Interviewer: What is the starting design, and how does it sit?

The target, a GOLD domain-containing protein from the Parcubacteria group: MKEVFIHGFKIKYEESEQAGVNYLLNDLDVNESRVFFDQARDKKYVEFEDDKEGQYTLSYNREGSYTLIRRS

The starting antibody Fv: VH: EVQLVESGGGLVQPGGSLRLSCAASGYTFRIYQNNWVRQAPGKGLEWVGDIISRLPTANYNQNFKDRFTISRDKSKNTAYLQMNSLRAEDTAVYYCARVFLGDGSPPAFEYWGQGTLVTVSS VL: DIQMTQSPSSLSASVGDRVTITCRASESIEGGLFNSLNWFQQKPGKAPKLLIYSTSSLQSGVPSRFSGSGSGTDFTLTISSLQPEDFATYYCHQWSLSSSAFGQGTKVEIK

Co-folded model of the target and the binder:
Amino acid sequence: MKEVFIHGFKIKYEESEQAGVNYLLNDLDVNESRVFFDQARDKKYVEFEDDKEGQYTLSYNREGSYTLIRRS
Amino acid sequence: EVQLVESGGGLVQPGGSLRLSCAASGYTFRIYQNNWVRQAPGKGLEWVGDIISRLPTANYNQNFKDRFTISRDKSKNTAYLQMNSLRAEDTAVYYCARVFLGDGSPPAFEYWGQGTLVTVSS
Amino acid sequence: DIQMTQSPSSLSASVGDRVTITCRASESIEGGLFNSLNWFQQKPGKAPKLLIYSTSSLQSGVPSRFSGSGSGTDFTLTISSLQPEDFATYYCHQWSLSSSAFGQGTKVEIK
């Protein structure tokens, strides 16, 4: 599983989630992107859609990292 | 210029239901938080709940979470407040307010609608 | 759930007076991107108007006679020289991404 830091948040993902990583890192600004991580930490996971109708789950892991999974 | 317009208020009997709408026009941001705030006649402001765009996430004032549901229609940039089992004490002006969550935006209710009156009376 | 307590509930003042309104939070407000203390003005029949955000930042278009200060649990709105258009009700407001709370309001009236 690959790892990347997006605005100080550590994300675990696979190649199928690369578009979702790019959305959180590049398409959103830092303040917009941090909303997703804050809400995933608060609610343990969130589901979201990128601008191209990609569907994802962002989950908060017990060690403080996040896991990004593409659903469709 | 961003504008918020509430609609759906009116007279309803106790036990009834109403759905309020908050439509945004003008420039809109991708990530924003739409809030519902109410004000009973002669009383202060009371936060009802919120929903954040692009996430199916709503938060509620504990007093309302069993009777009220907040949702949005992403294709129309519209938020909704569904109110069920209405009581006389729910009589109030209902406002929508937005926080835009992009760079440079204040972390506060910068934009407000005009409000829509809900009257719950026999 | 943070509760906000404003003081006083009402006050009478003359044009030119210095007015101070205080607000106490039940828990510390640390500030930052997703947690803030704000101040609103509301006139009868109108929606609230943002005056101060993030404790002390003046909203665009708001006169410089308004100022905010404080930290932790104690916050203050000051009007340095009250003007006729400032007779209104003022609310403090704690905002977070997951909840928010208003003080009960302070009505500022003509003496």

Designer: It lies mainly along a target helix, with H:Ile31, H:Ile52, H:Leu101, L:Phe34 and L:Leu97 gathered around Val35. Nearby, H:Arg30, H:Arg54 and H:Lys74 pair with Glu32, Asp51 and Glu49. H: and L: mark the heavy and light chains, each numbered sequentially, and unprefixed residues are the target's. All structures and binding effects here are computed, not measured.

Interviewer: Would L:F34Q, in CDR-L1, make a stronger or weaker binder?

Designer: Weaker, by prediction. Phenylalanine rests against Arg34, Val35 and Asp38. The glutamine variant has no reliable pose, so losing that broad nonpolar face is only a plausible explanation.

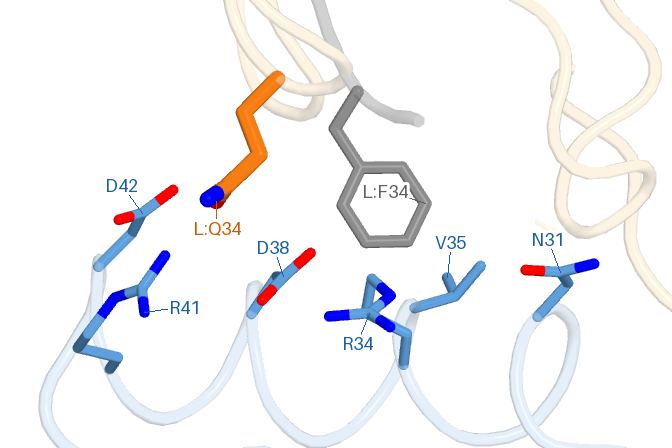
L:F34Q near Arg34, Val35 and Asp38, with the old side chain gray, the new one orange and target residues blue. Here and below, any dashes link polar atoms that lie close in one sampled model; the description keeps to bonds found in a majority of the models.

Interviewer: Is H:I31V with H:D103R likely to gain or lose affinity?

Designer: Likely to gain a lot, and this variant becomes the incumbent, our best so far. In CDR-H1, valine keeps isoleucine's contacts with Glu32, Val35 and Phe36. In CDR-H3, aspartate only grazed Asn31, whereas arginine lies along Asp29, Val30 and Asn31, with a backbone hydrogen bond to Asp29. H:Arg30 also gains a salt bridge to Asp51. Removing an acid near an acidic surface may help, but neither swap is isolated.

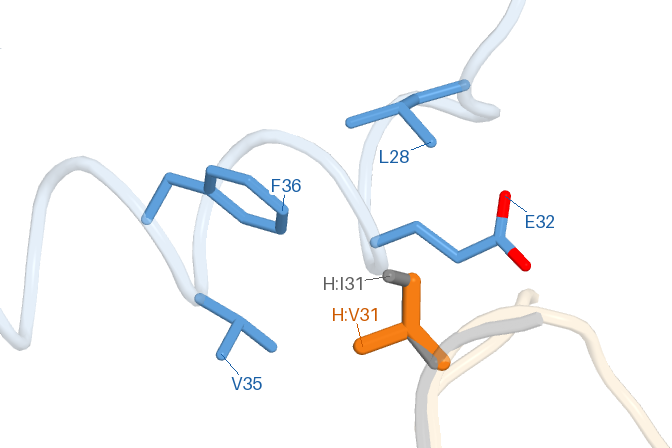
H:I31V beside Leu28, Glu32, Val35 and Phe36.

Interviewer: Classify H:R54L with H:G102H: enhancing, neutral or detrimental?

Designer: Strongly detrimental, as modelled. Leucine in CDR-H2 touches Phe36 but gives up arginine's hydrogen bond to Tyr23 and salt bridge to Asp51. In CDR-H3, histidine presses on Glu32, which glycine merely brushed. H:Val31 loses Phe36, and L:Leu97 loses Val35. Either swap could be responsible.

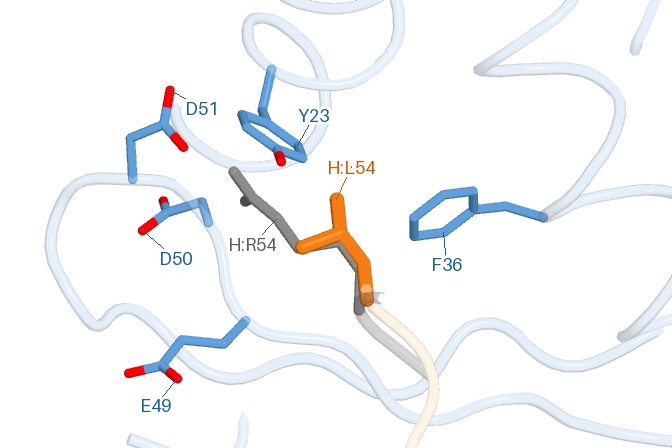
H:R54L near Tyr23, Phe36 and Asp51.

Interviewer: Does H:L55M, in CDR-H2, bind more strongly or more weakly?

Designer: More strongly, the prediction says, so it is carried forward. Methionine keeps leucine's contacts with Phe36 and Gln39, though Val46 drops out in this model. H:Val31 gains Leu28, and both it and H:Arg30 form backbone hydrogen bonds to Glu32. A flexible side chain may let the neighbouring loop settle.

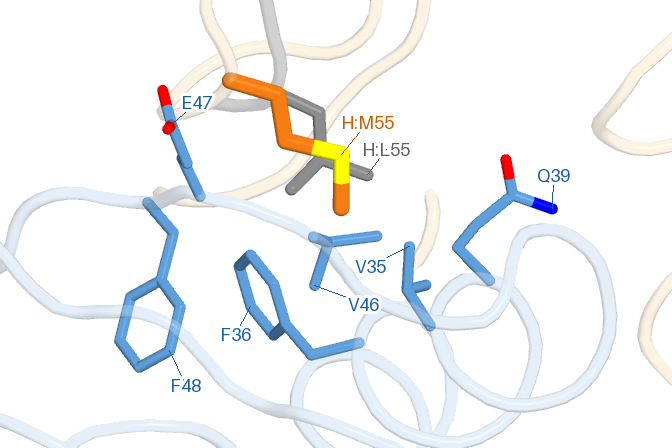
H:L55M beside Phe36, Gln39 and Val46.

Interviewer: Should H:F29P, in CDR-H1, gain or lose affinity?

Designer: It is expected to gain, and joins the incumbent. Phenylalanine skims Asp29 and Glu32, and proline only Glu32, so the contacts don't explain this. Proline might stiffen the loop in a useful shape.

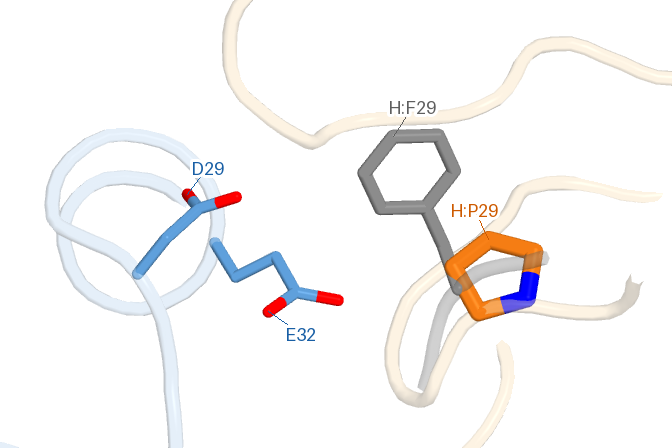
H:F29P near Asp29 and Glu32.

Interviewer: How would you classify L:L97N, in CDR-L3?

Designer: Predicted to be very detrimental. Leucine covers Val35, Asp38 and Gln39. Asparagine hydrogen-bonds to the latter two but leaves Val35, which H:Val31 also loses. Polar bonds, which compete with water, seem a poor trade for that nonpolar cover.

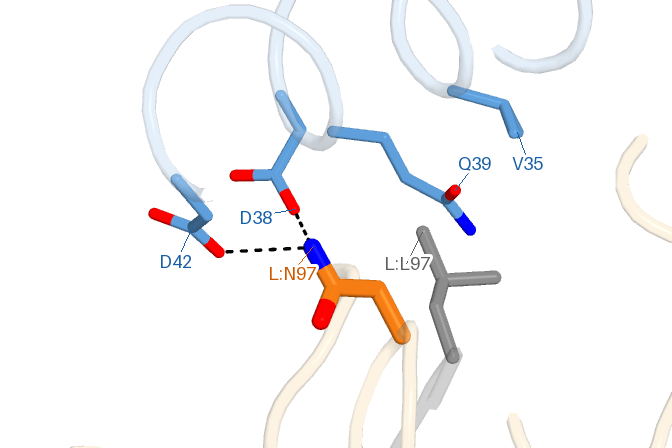
L:L97N beside Val35, Asp38 and Gln39.

Interviewer: Stronger or weaker with H:G102A?

Designer: Much weaker, in the model. Alanine presses on Asn31 and Glu32, where glycine hardly touched. H:Arg30 gains a salt bridge to Glu32 but loses its backbone bond there and its packing against Tyr23 and Asp27. Along with the histidine variant, this suggests there is little room for a side chain.

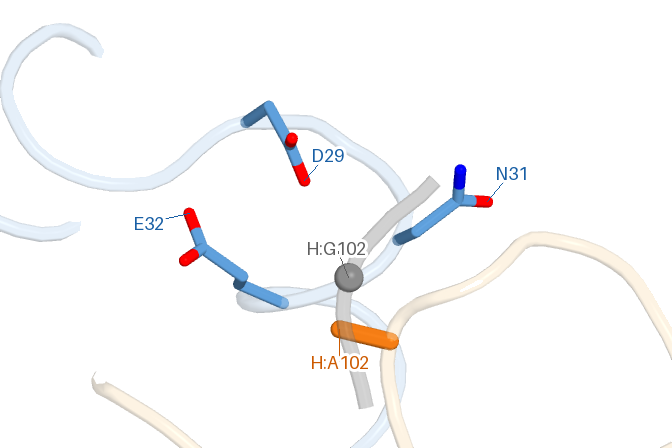
H:G102A near Asp29, Asn31 and Glu32.

Interviewer: Is H:L101D, in CDR-H3, likely to gain or lose?

Designer: Likely to lose much affinity. Aspartate still meets Val35, but leucine's main-chain hydrogen bond with Glu32 disappears, and H:Arg103 slips off Val30 and Asn31. Burying a charge against valine is probably costly.

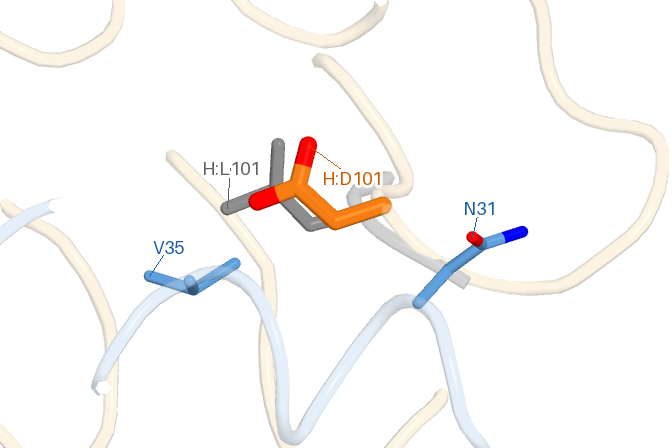
H:L101D beside Asn31 and Val35.

Interviewer: And the opposite charge, H:L101R: enhancing, neutral or detrimental?

Designer: Sharply detrimental, by prediction. Arginine keeps the main-chain bond and Val35 contact, and also lies against Glu32. Yet H:Arg54 loses Tyr23, and H:Arg103 loses packing on Asp29 and Val30. Neither charge appears to suit this spot.

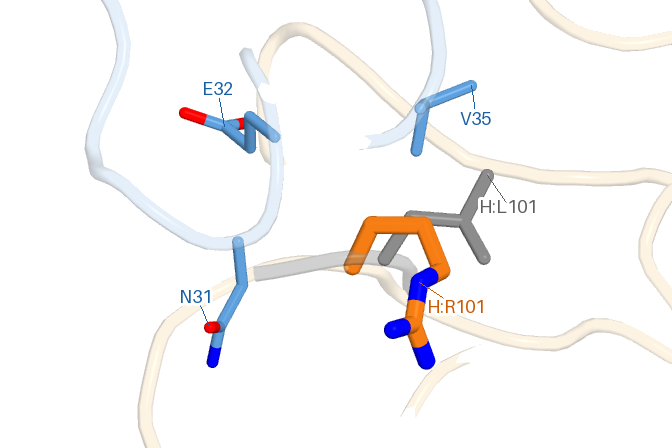
H:L101R beside Asn31, Glu32 and Val35.

Interviewer: Would L:L33Y with L:F34Y, both in CDR-L1, bind more strongly or more weakly?

Designer: Far more weakly, as computed. L:Leu33 rested on Asn31 and Arg34, while its replacement finds no lasting contact. L:Tyr34 hydrogen-bonds to Asp38 but leaves Arg34 and Val35, and H:Ile52 loses Val35 too. The larger side chains may shift the fit, though their effects can't be separated.

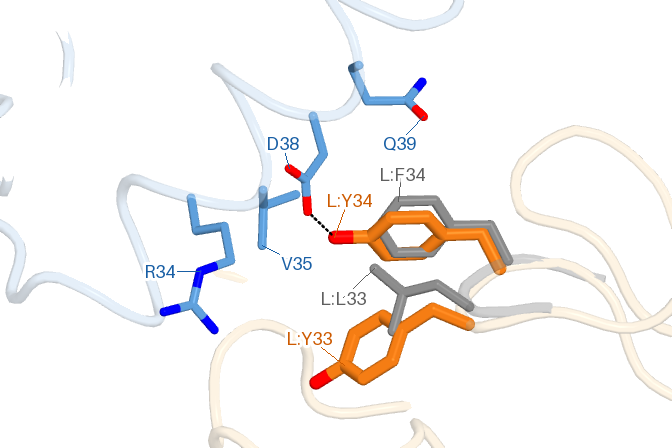
L:F34Y and L:L33Y near Arg34, Val35 and Asp38, with the old binder laid onto the new pose.

Interviewer: Does L:F34R gain or lose affinity?

Designer: It is predicted to lose. Arginine forms salt bridges with Asp38 and Asp42, but approaches the like-charged Arg41 and gives up phenylalanine's hold on Arg34 and Val35. The charge pairs apparently can't replace the ring's packing.

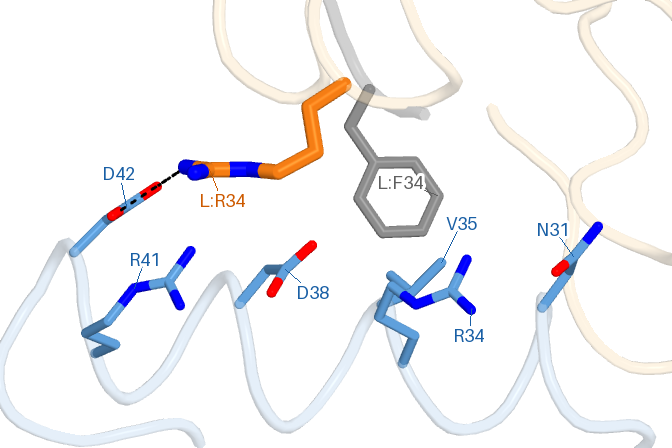
L:F34R among Val35, Asp38, Arg41 and Asp42.

Interviewer: Where would you class H:R103M?

Designer: Neutral in the prediction, so arginine stays. Methionine keeps the backbone bond to Asp29 and the packing along Asp29, Val30 and Asn31. A long side chain seems sufficient, even without a positive charge.

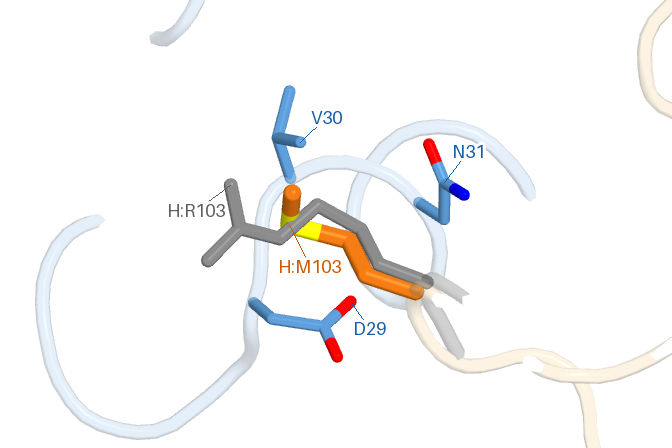
H:R103M along Asp29, Val30 and Asn31.

Interviewer: Is H:R54L with L:S98N stronger or weaker?

Designer: Neither; predicted binding is comparable, and the incumbent stands. Leucine loses the Asp51 salt bridge but packs against Tyr23 and Phe36 and keeps the main-chain bond with Glu49. In CDR-L3, asparagine hydrogen-bonds to Gln39 and Lys43, where serine had no stable contact. Gains may offset losses, but H:Arg54 looks replaceable in this company.

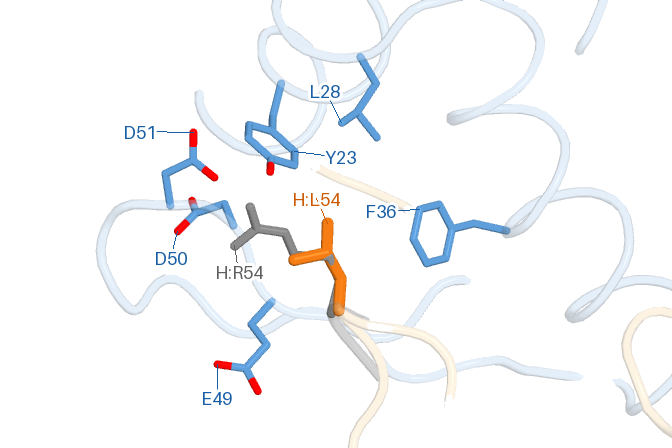
H:R54L near Tyr23, Phe36, Glu49 and Asp51.

Interviewer: Is H:R54F likely to gain or lose?

Designer: Likely to lose heavily. Phenylalanine keeps the main-chain bond with Glu49 and leans on that residue, but abandons Tyr23, Phe36 and Asp51. The rigid ring may not fit where arginine and leucine both reach Phe36.

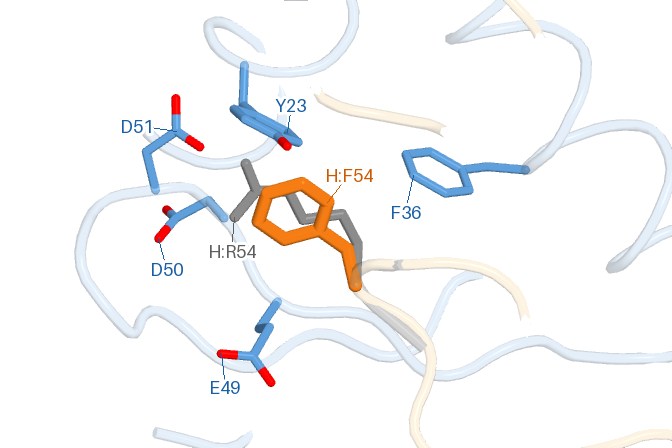
H:R54F near Tyr23, Phe36, Glu49 and Asp51.

Interviewer: Enhancing, neutral or detrimental for L:F34L?

Designer: Markedly detrimental, as modelled. Leucine retains Arg34 and Asp38 but misses Val35, and H:Arg30 loses its packing on Tyr23 and Asp27. Being nonpolar seems insufficient without phenylalanine's shape and reach.

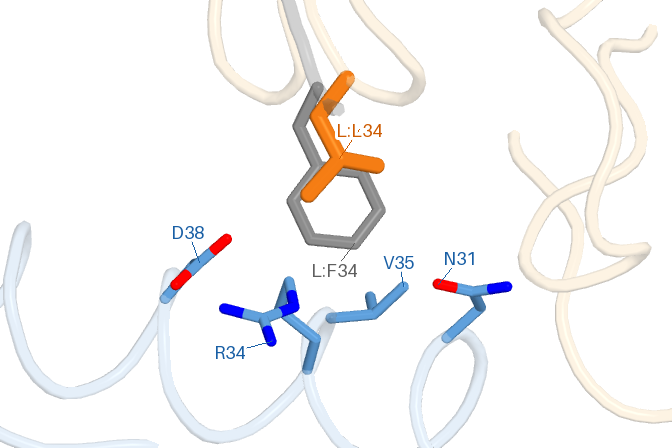
L:F34L beside Arg34, Val35 and Asp38.

Interviewer: Would H:V31K give a stronger or weaker binder?

Designer: A much weaker one is predicted. Valine nestles among Leu28, Glu32, Val35 and Phe36. A long, charged lysine probably suits that largely nonpolar patch poorly, but its pose is too uncertain to say more.

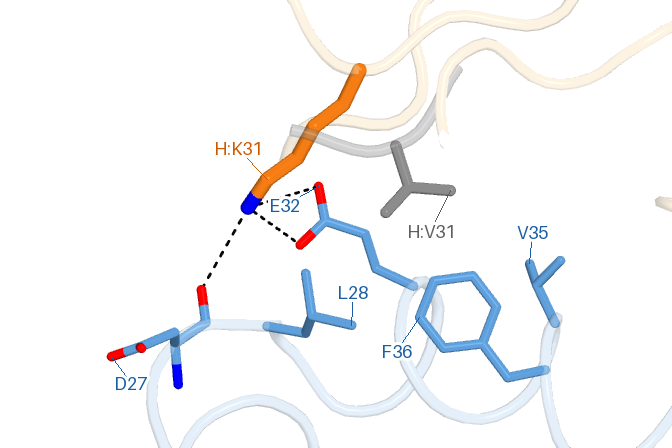
H:V31K near Leu28, Glu32, Val35 and Phe36.

Interviewer: Should H:M55Y with H:R103Y gain or lose affinity?

Designer: It is expected to lose. The incumbent's methionine touches Phe36, Gln39 and Val46; H:Tyr55 keeps Val46 and hydrogen-bonds to Gln39 but leaves Phe36. H:Tyr103 keeps its backbone bond but packs only on Asn31, and H:Asn59 loses its hydrogen bond to Lys43. Rings may follow these surfaces less well than flexible chains, though neither swap is isolated.

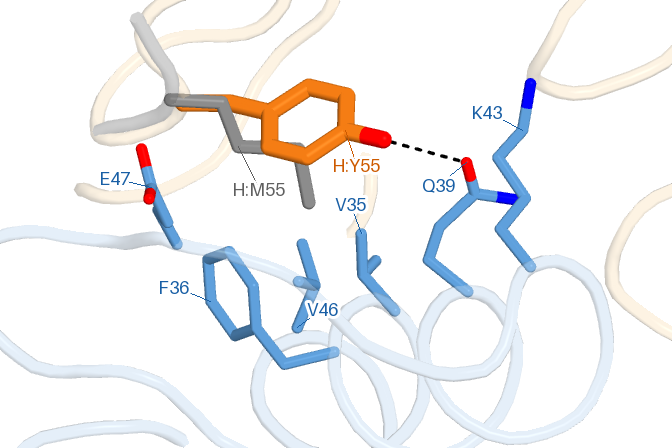
H:M55Y near Phe36, Gln39, Lys43 and Val46.

Interviewer: Which design comes out best overall?

Designer: The one carrying H:F29P, H:I31V, H:L55M and H:D103R. It is predicted to bind far better than the start, with a confidently modelled interface.

Its sequence: VH: EVQLVESGGGLVQPGGSLRLSCAASGYTPRVYQNNWVRQAPGKGLEWVGDIISRMPTANYNQNFKDRFTISRDKSKNTAYLQMNSLRAEDTAVYYCARVFLGRGSPPAFEYWGQGTLVTVSS VL: DIQMTQSPSSLSASVGDRVTITCRASESIEGGLFNSLNWFQQKPGKAPKLLIYSTSSLQSGVPSRFSGSGSGTDFTLTISSLQPEDFATYYCHQWSLSSSAFGQGTKVEIK

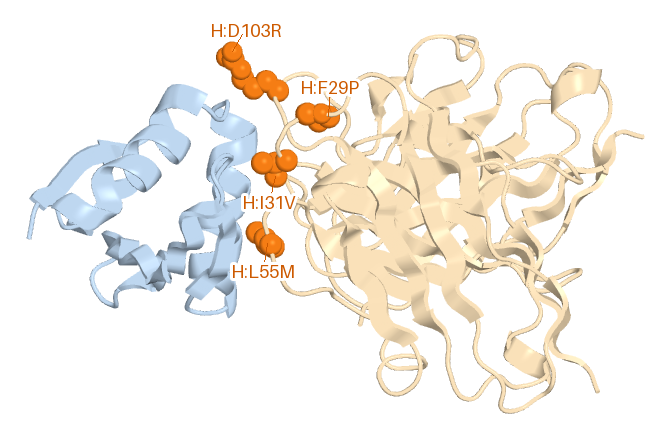
The final complex, with the target pale blue, the binder pale orange and side chains that differ from the start as orange spheres.

Interviewer: So what does this target want from a binder?

Designer: The predictions favor nonpolar cover around Val35 and Phe36: compact H:Val31, aliphatic H:Ile52, H:Leu101 and L:Leu97, flexible H:Met55, and the ring of L:Phe34. They also favor proline at H:29, glycine at H:102, and a long, flexible side chain at H:103, where arginine and methionine do about equally well. Around that core, H:Arg30 and H:Arg54 pair with Asp51, and H:Lys74 with Glu49, although the H:Arg54 salt bridge is dispensable in one combination.

They argue against charges at H:31 or H:101, phenylalanine at H:54, and added bulk at H:102. Above all, they disfavor giving up packing on Val35 in exchange for new hydrogen bonds or salt bridges.